# Designing a helical binder for a CapD-like protein

The target, a bacterial polysaccharide biosynthesis protein with a CapD-like domain, poses a problem of mixed chemistry. One of its helices offers a ridge of nonpolar side chains edged by acidic ones, while the neighbouring loop exposes polar backbone. A binder has to cover the greasy surface without leaving those polar groups unpartnered.

Target sequence: MIPFFKQLLEEGKTELPITDLKMTRFWMVLDDAVDLVLKALNESKGGETFVFKNPSFLITELAKALNPNRTIKEIGIREGEKIHEVMITRDDANYTYDYGDYFIIYPHFEWWSNEKVKSGGKLIPKDWDYNSGTNDWWLDAKELGKRIAKLDIKY

Starting binder, 89 residues: SSRELRELKRILREMADIYYEEAEDNGDDDALEVAEMLEEIYQFFAAAPDNTDAREVLRRPFAGGDAMKRYRVIVRAISQAKALERASQ

A model of the two together, with the target as the first chain:
Amino acid sequence: MIPFFKQLLEEGKTELPITDLKMTRFWMVLDDAVDLVLKALNESKGGETFVFKNPSFLITELAKALNPNRTIKEIGIREGEKIHEVMITRDDANYTYDYGDYFIIYPHFEWWSNEKVKSGGKLIPKDWDYNSGTNDWWLDAKELGKRIAKLDIKY
Amino acid sequence: SSRELRELKRILREMADIYYEEAEDNGDDDALEVAEMLEEIYQFFAAAPDNTDAREVLRRPFAGGDAMKRYRVIVRAISQAKALERASQ
């Protein structure tokens, strides 16, 4: 999304298209994704899924951070587009444990039913999910601007 | 480390082959889509010299598409490959 908005601004466009004004996403940068891959490679015992905790942001706050003087055009939800990003579903919640900086979703295999394997984490609440719209950690335009400045080096 | 890169390439090759077989055996278009993505990712890693640090390769931008989806596919492939190894013990 950031490269798309930056391209429009470089082309001199006066409006930034946004699907819906309530749209949110998780902020995850390249290094976070790389760290996750390497963590899984070195630490996974097989079958479990690691999910790092990340802050959320409104897309409108991202647009403001990129160009506070540009207007925003709400273009409506397109087919298959989600307002919020879901990282852990309600169906997975019974198998998800909170380890502080990350979650682990455990598989249903019998050899994973051992409570000692899961003893380092805290089971998340029933009927909970991890989605970008209900997160407890948020970035506003100022905080996004700082993070974008760290990334906007040579990409 | 270069050891990590070699292990990633092995896992990606193994899981791509497994998904290709699933697609062929069952006519499963979803399995074919996953197999093709894993193949593309494998070729992306295979293009790097064998002694390249895995972190360096992982930091390179993927051509086209949703880069974060590709990282999630890699993480899933790692977990599945390790689960298969453990189940065979």

All structures and outcomes here are computed, and none has been confirmed by experiment. Mutations are always in the binder. Each variant is made from, and compared with, the best design so far, called the incumbent.

## Along the target's helix

Problem: Might the E7->L variant be expected to bind the target more poorly?

Solution: No; predicted binding is similar. In the binder's first helix, glutamate and leucine both rest against target L41. A greasier side chain finds no additional partner, and the starting design remains the incumbent.

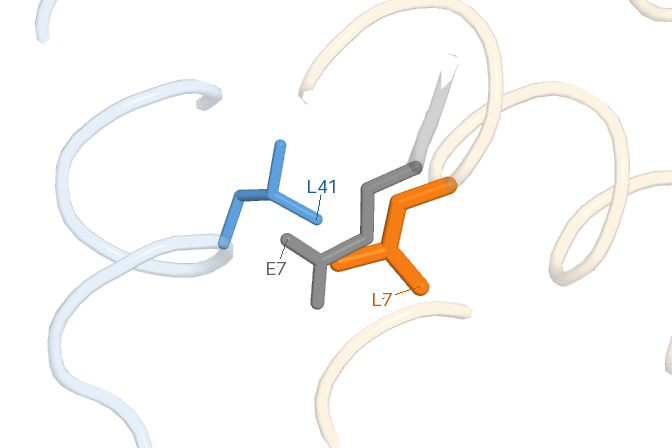
E7->L beside target L41, with the old side chain gray, the new one orange and target residues blue. These views use one predicted model apiece and draw its polar contacts as dashes; the text counts only contacts that most of the models share.

Problem: If we introduced I78->L + R86->F, should we expect the binder to improve?

Solution: No, expect a decline. Both positions lie in the binder's fourth helix. Leucine keeps isoleucine's contacts with target A40 and L41. Phenylalanine still touches target W111 but cannot make arginine's hydrogen bond to the target K45 backbone. Binder K82 also loses its bond to the target S44 backbone, though it gains packing on L41. The lost bonds may explain the decline, but neither mutation is tested alone, and both are dropped.

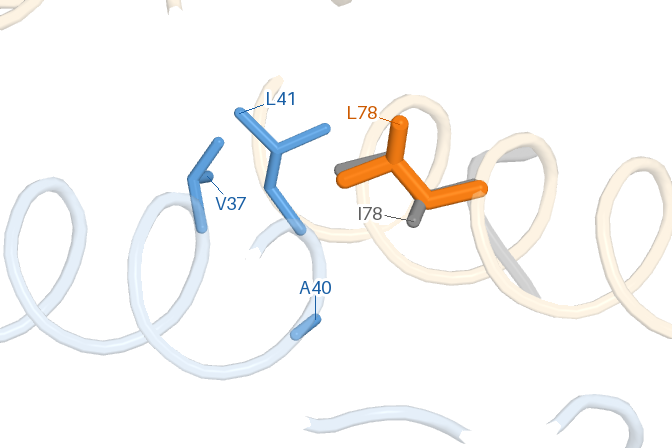
I78->L with target V37, A40 and L41.

Problem: Tell me whether L58->I leaves the binder predicted to bind better or worse than the incumbent.

Solution: Neither; it looks about equal. From the third helix, either isomer covers target V34, V37 and L38, so this nonpolar patch seems indifferent to where the side chain branches. L58 stays.

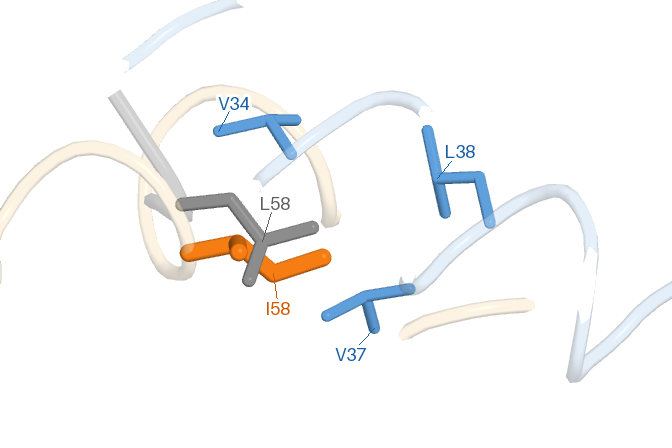
L58->I with target V34, V37 and L38.

Problem: Would the L58->A variant hurt the binder's modelled grip on the target?

Solution: No, it should hold steady. Alanine reaches only target V34, giving up V37 and L38. Those two contacts apparently contribute little, but removing them brings no gain, so the incumbent stands.

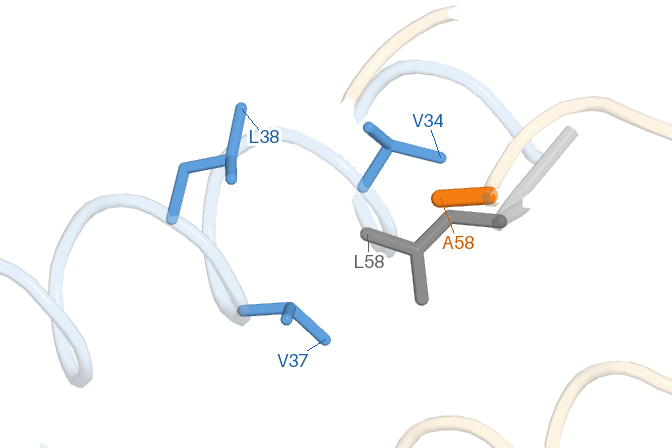
L58->A with target V34, V37 and L38.

Problem: What verdict would you give L8->Y for binding the target?

Solution: Neutral; predicted binding is flat. In the first helix, tyrosine keeps leucine's contact with target L41, adds L38 and hydrogen-bonds to N42. However, binder E4 loses its hold on target L41 and N42, and binder E7 leaves L41. Even with small additions along the fourth helix, this looks like an exchange of contacts, and it is not kept.

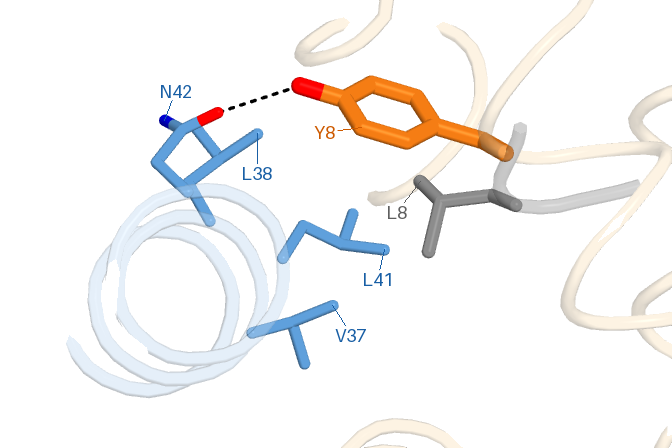
L8->Y with target V37, L38, L41 and N42.

## Where the target's helix becomes a loop

Problem: Might K82->F be expected to bind more poorly?

Solution: No; binding should be similar. This fourth-helix lysine donates hydrogen bonds to the backbone of target L41 and S44 and lies against S44. Phenylalanine forfeits both bonds but packs against both residues, which may compensate. K82 is retained.

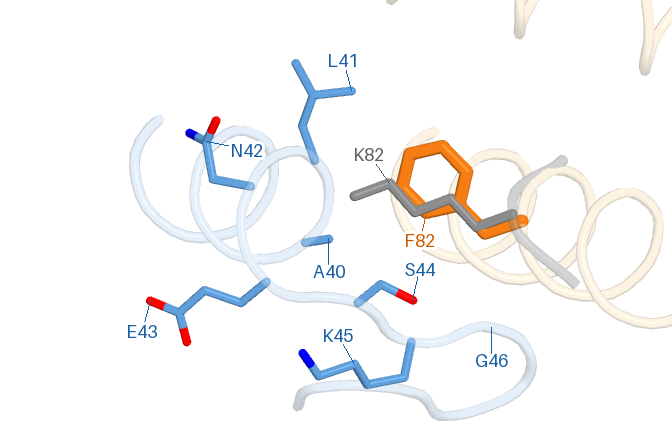
K82->F beside the target stretch from A40 to G46.

Problem: If we introduced K82->Y, should we expect an improvement?

Solution: No, expect no meaningful change. Tyrosine also lies against target L41 and S44, and its hydroxyl allows a hydrogen bond to the L41 backbone. Combining a ring with a donor still does not displace the incumbent.

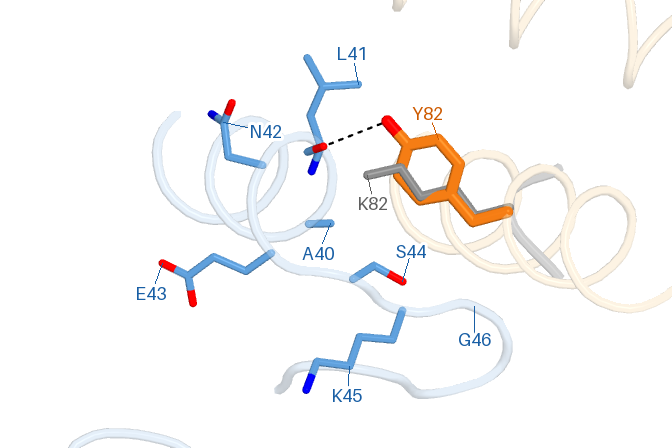
K82->Y near target L41, S44 and their neighbours.

Problem: Does A83->E leave predicted binding better or worse?

Solution: Neither; it looks about equal. Alanine, in the fourth helix, touches target G46. The longer glutamate extends to G47, and binder R86 picks up target W112, but the new charge finds no salt bridge. A83 stays.

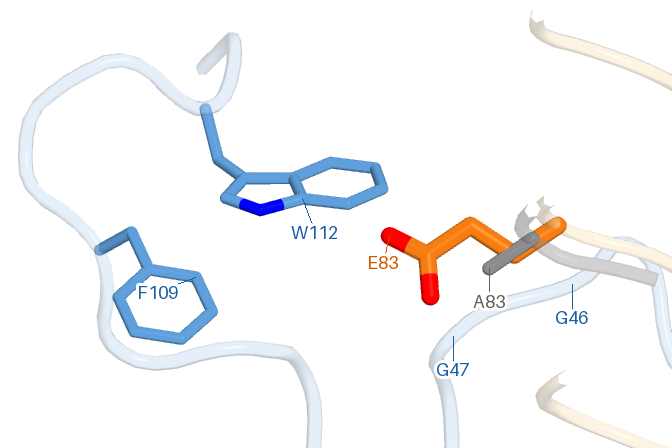
A83->E with target G46, G47, F109 and W112.

Problem: Would K82->N hurt the binder's modelled grip?

Solution: Yes, it is expected to weaken binding. Asparagine hydrogen-bonds to target S44 but loses lysine's packing there and its bond to the L41 backbone. Lysine, phenylalanine and tyrosine all reach L41, which suggests that reach matters more here than polarity. The mutation is discarded.

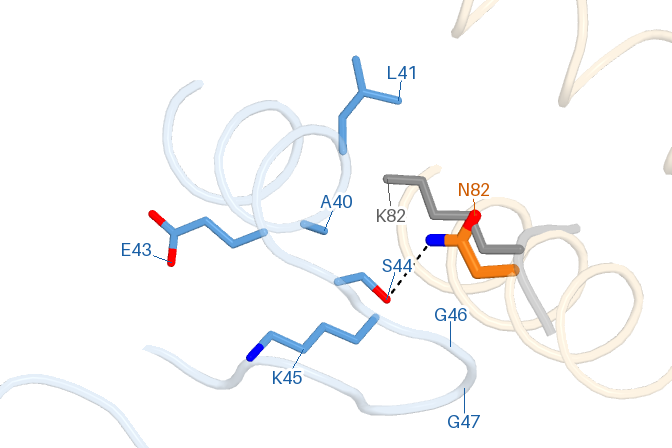
K82->N with target L41, S44 and the surrounding residues.

## Around the rim

Problem: What verdict would you give N51->D + R72->Q?

Solution: Neutral; computed binding is flat. Binder position 51 sits in a loop and position 72 in the fourth helix. Neither touches the target consistently before or after, which may be why the shift in charge goes unnoticed. Neither mutation is carried forward.

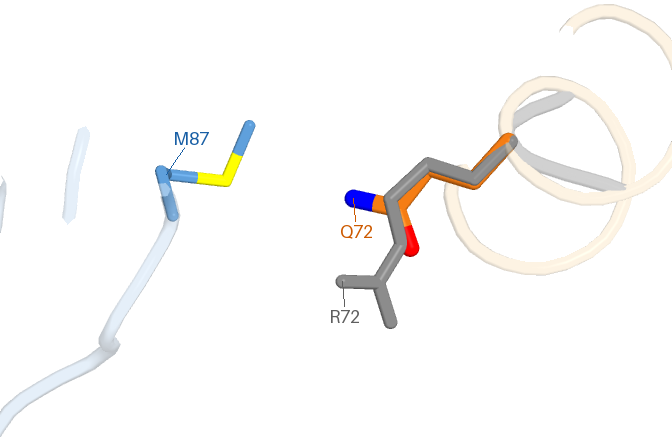
R72->Q with target M87.

Problem: Might E7->R be expected to bind more poorly?

Solution: No; binding should be similar. Arginine keeps the packing on target L41 and adds a hydrogen bond to its backbone, while binder K82 gains one to the target A40 backbone. Acidic, nonpolar and basic residues now fare alike at position 7, so it appears permissive. E7 stays.

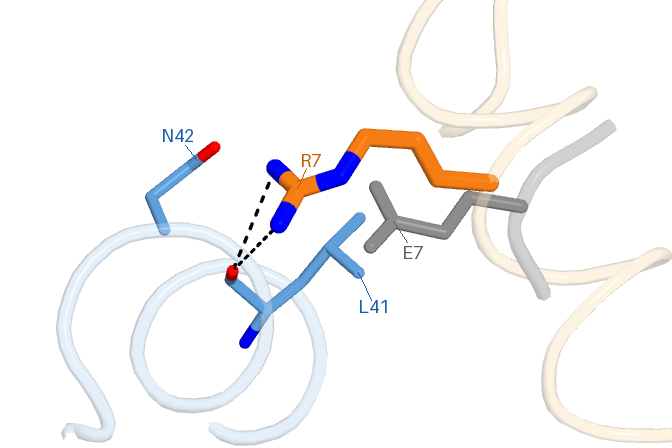
E7->R with target L41 and N42.

Problem: If we introduced A87->L, should we expect the binder to improve?

Solution: Yes, improvement is expected. Near the end of the fourth helix, alanine has no consistent contact with the target. Leucine reaches target F109 and W111, and burying its nonpolar surface against two aromatic rings probably accounts for the gain. This variant becomes the incumbent.

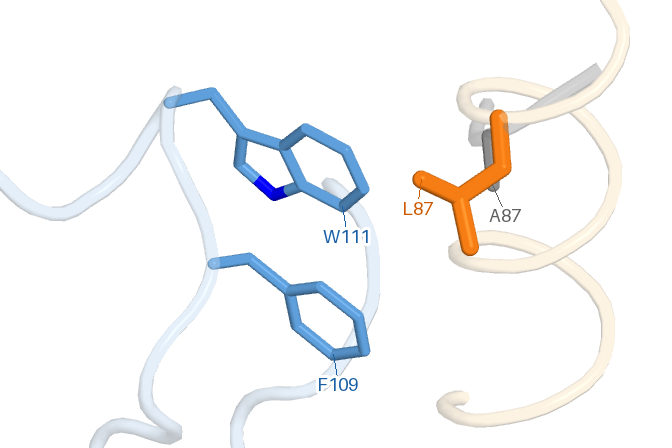
A87->L with target F109 and W111.

## The fourth helix's face on the target

Problem: Tell me whether Y71->I + A83->D leaves predicted binding better or worse.

Solution: Worse. Tyrosine touches target L30, A33 and V37, whereas isoleucine keeps only A33. Binder A83 now lies against target G46, F109 and W111, but aspartate keeps only G46, and a charge is plausibly unwelcome beside those rings. Binder R86 also loses its bond to the target K45 backbone. The loss cannot be assigned to either mutation alone, and both are dropped.

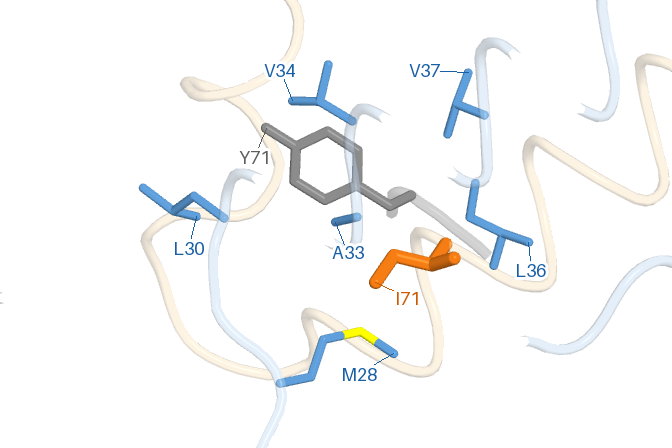
Y71->I with target M28, L30, A33, V34, L36 and V37.

Problem: Would V75->L hurt the binder's modelled grip?

Solution: No, it is predicted to improve it. Valine touches target L36 and V37. Leucine, one carbon longer, keeps both and reaches F50 and F52 on the strand and loop beyond, apparently filling a nonpolar recess more completely. Nearby contacts shift too: binder A67 meets target M28, M68 trades target A33 for F26, and Y71 leaves target V37. L75 joins L87 in the new incumbent.

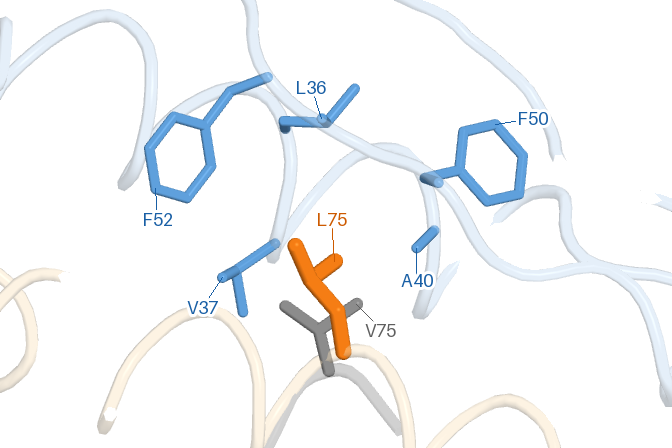
V75->L with target L36, V37, A40, F50 and F52.

Problem: What verdict would you give Y71->A?

Solution: Neutral; predicted binding is flat. Tyrosine here covers target M28, L30, A33, V34 and F52, and alanine retains only F52. Binder F62 gains contact with target M28 and L30, and binder R55 with V34, perhaps making up the difference. Y71 stays, although this result cautions against blaming the earlier paired decline simply on losing its ring.

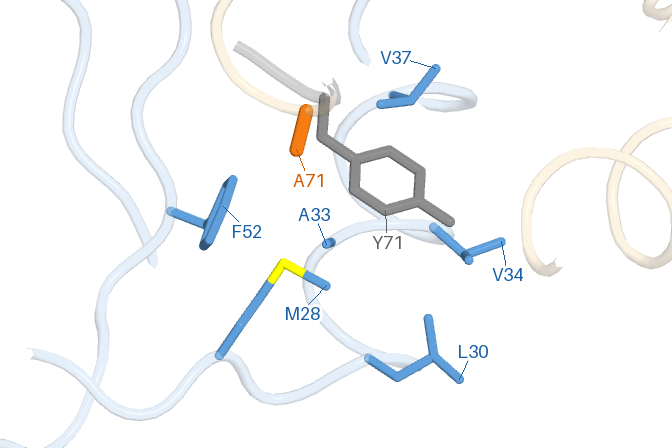
Y71->A with target M28, L30, A33, V34, V37 and F52.

Problem: Might R72->M + S79->G be expected to bind more poorly?

Solution: No; it should bind better. In the incumbent, R72 now rests on target F52 and M87. Methionine keeps both, adds V51 and removes a charge from nonpolar surroundings. Glycine gives up serine's side-chain hydrogen bonds to the backbone of target G47 and E48, but preserves the backbone-to-backbone bond with G47, possibly allowing a closer fit. Neither mutation can be credited separately, and both are kept.

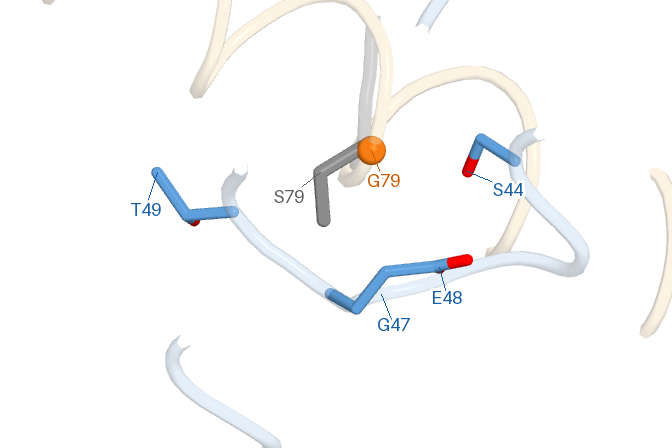
S79->G with target S44, G47, E48 and T49.

## What this target wants

The best design carries R72->M + V75->L + S79->G + A87->L. It is predicted to bind far better than the starting binder, with a confidently modelled interface.

Final sequence: SSRELRELKRILREMADIYYEEAEDNGDDDALEVAEMLEEIYQFFAAAPDNTDAREVLRRPFAGGDAMKRYMVILRAIGQAKALERLSQ

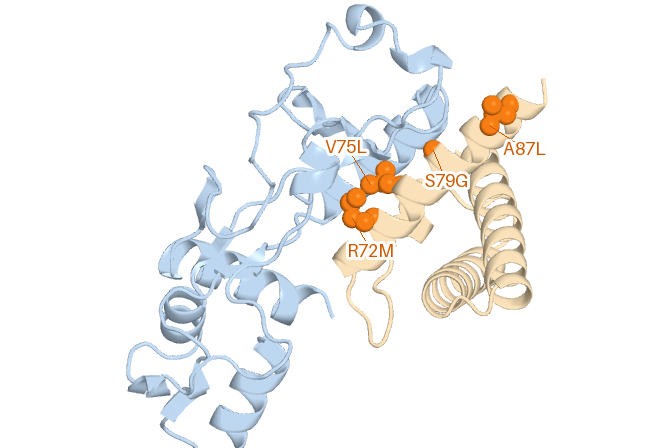
The final complex, with the target pale blue, the binder pale orange and side chains that differ from the start shown as orange spheres.

The predictions favor a fourth helix whose nonpolar side chains extend to the target's aromatic residues. The clearest cases are leucine at binder position 75, reaching target F50 and F52, and leucine at 87, against target F109 and W111. Methionine at 72 and glycine at 79 are favored as a pair.

Along the target's loop, the predictions favor a long or aromatic residue at binder position 82, and keeping I78, A83 and R86, the last bonded to the target K45 backbone. Binder R55 and R59 form salt bridges with target D35 and D31, though their value is untested. Binder positions 7, 8 and 58 tolerate the mutations tried without gain, and 71 tolerates alanine once L75 is present.

The changes to avoid, on these predictions, are the short, polar asparagine at 82 and the combinations I78->L + R86->F and Y71->I + A83->D. Extra hydrogen bonds at the rim bring no predicted benefit here, while fuller packing against the target's aromatic patches does.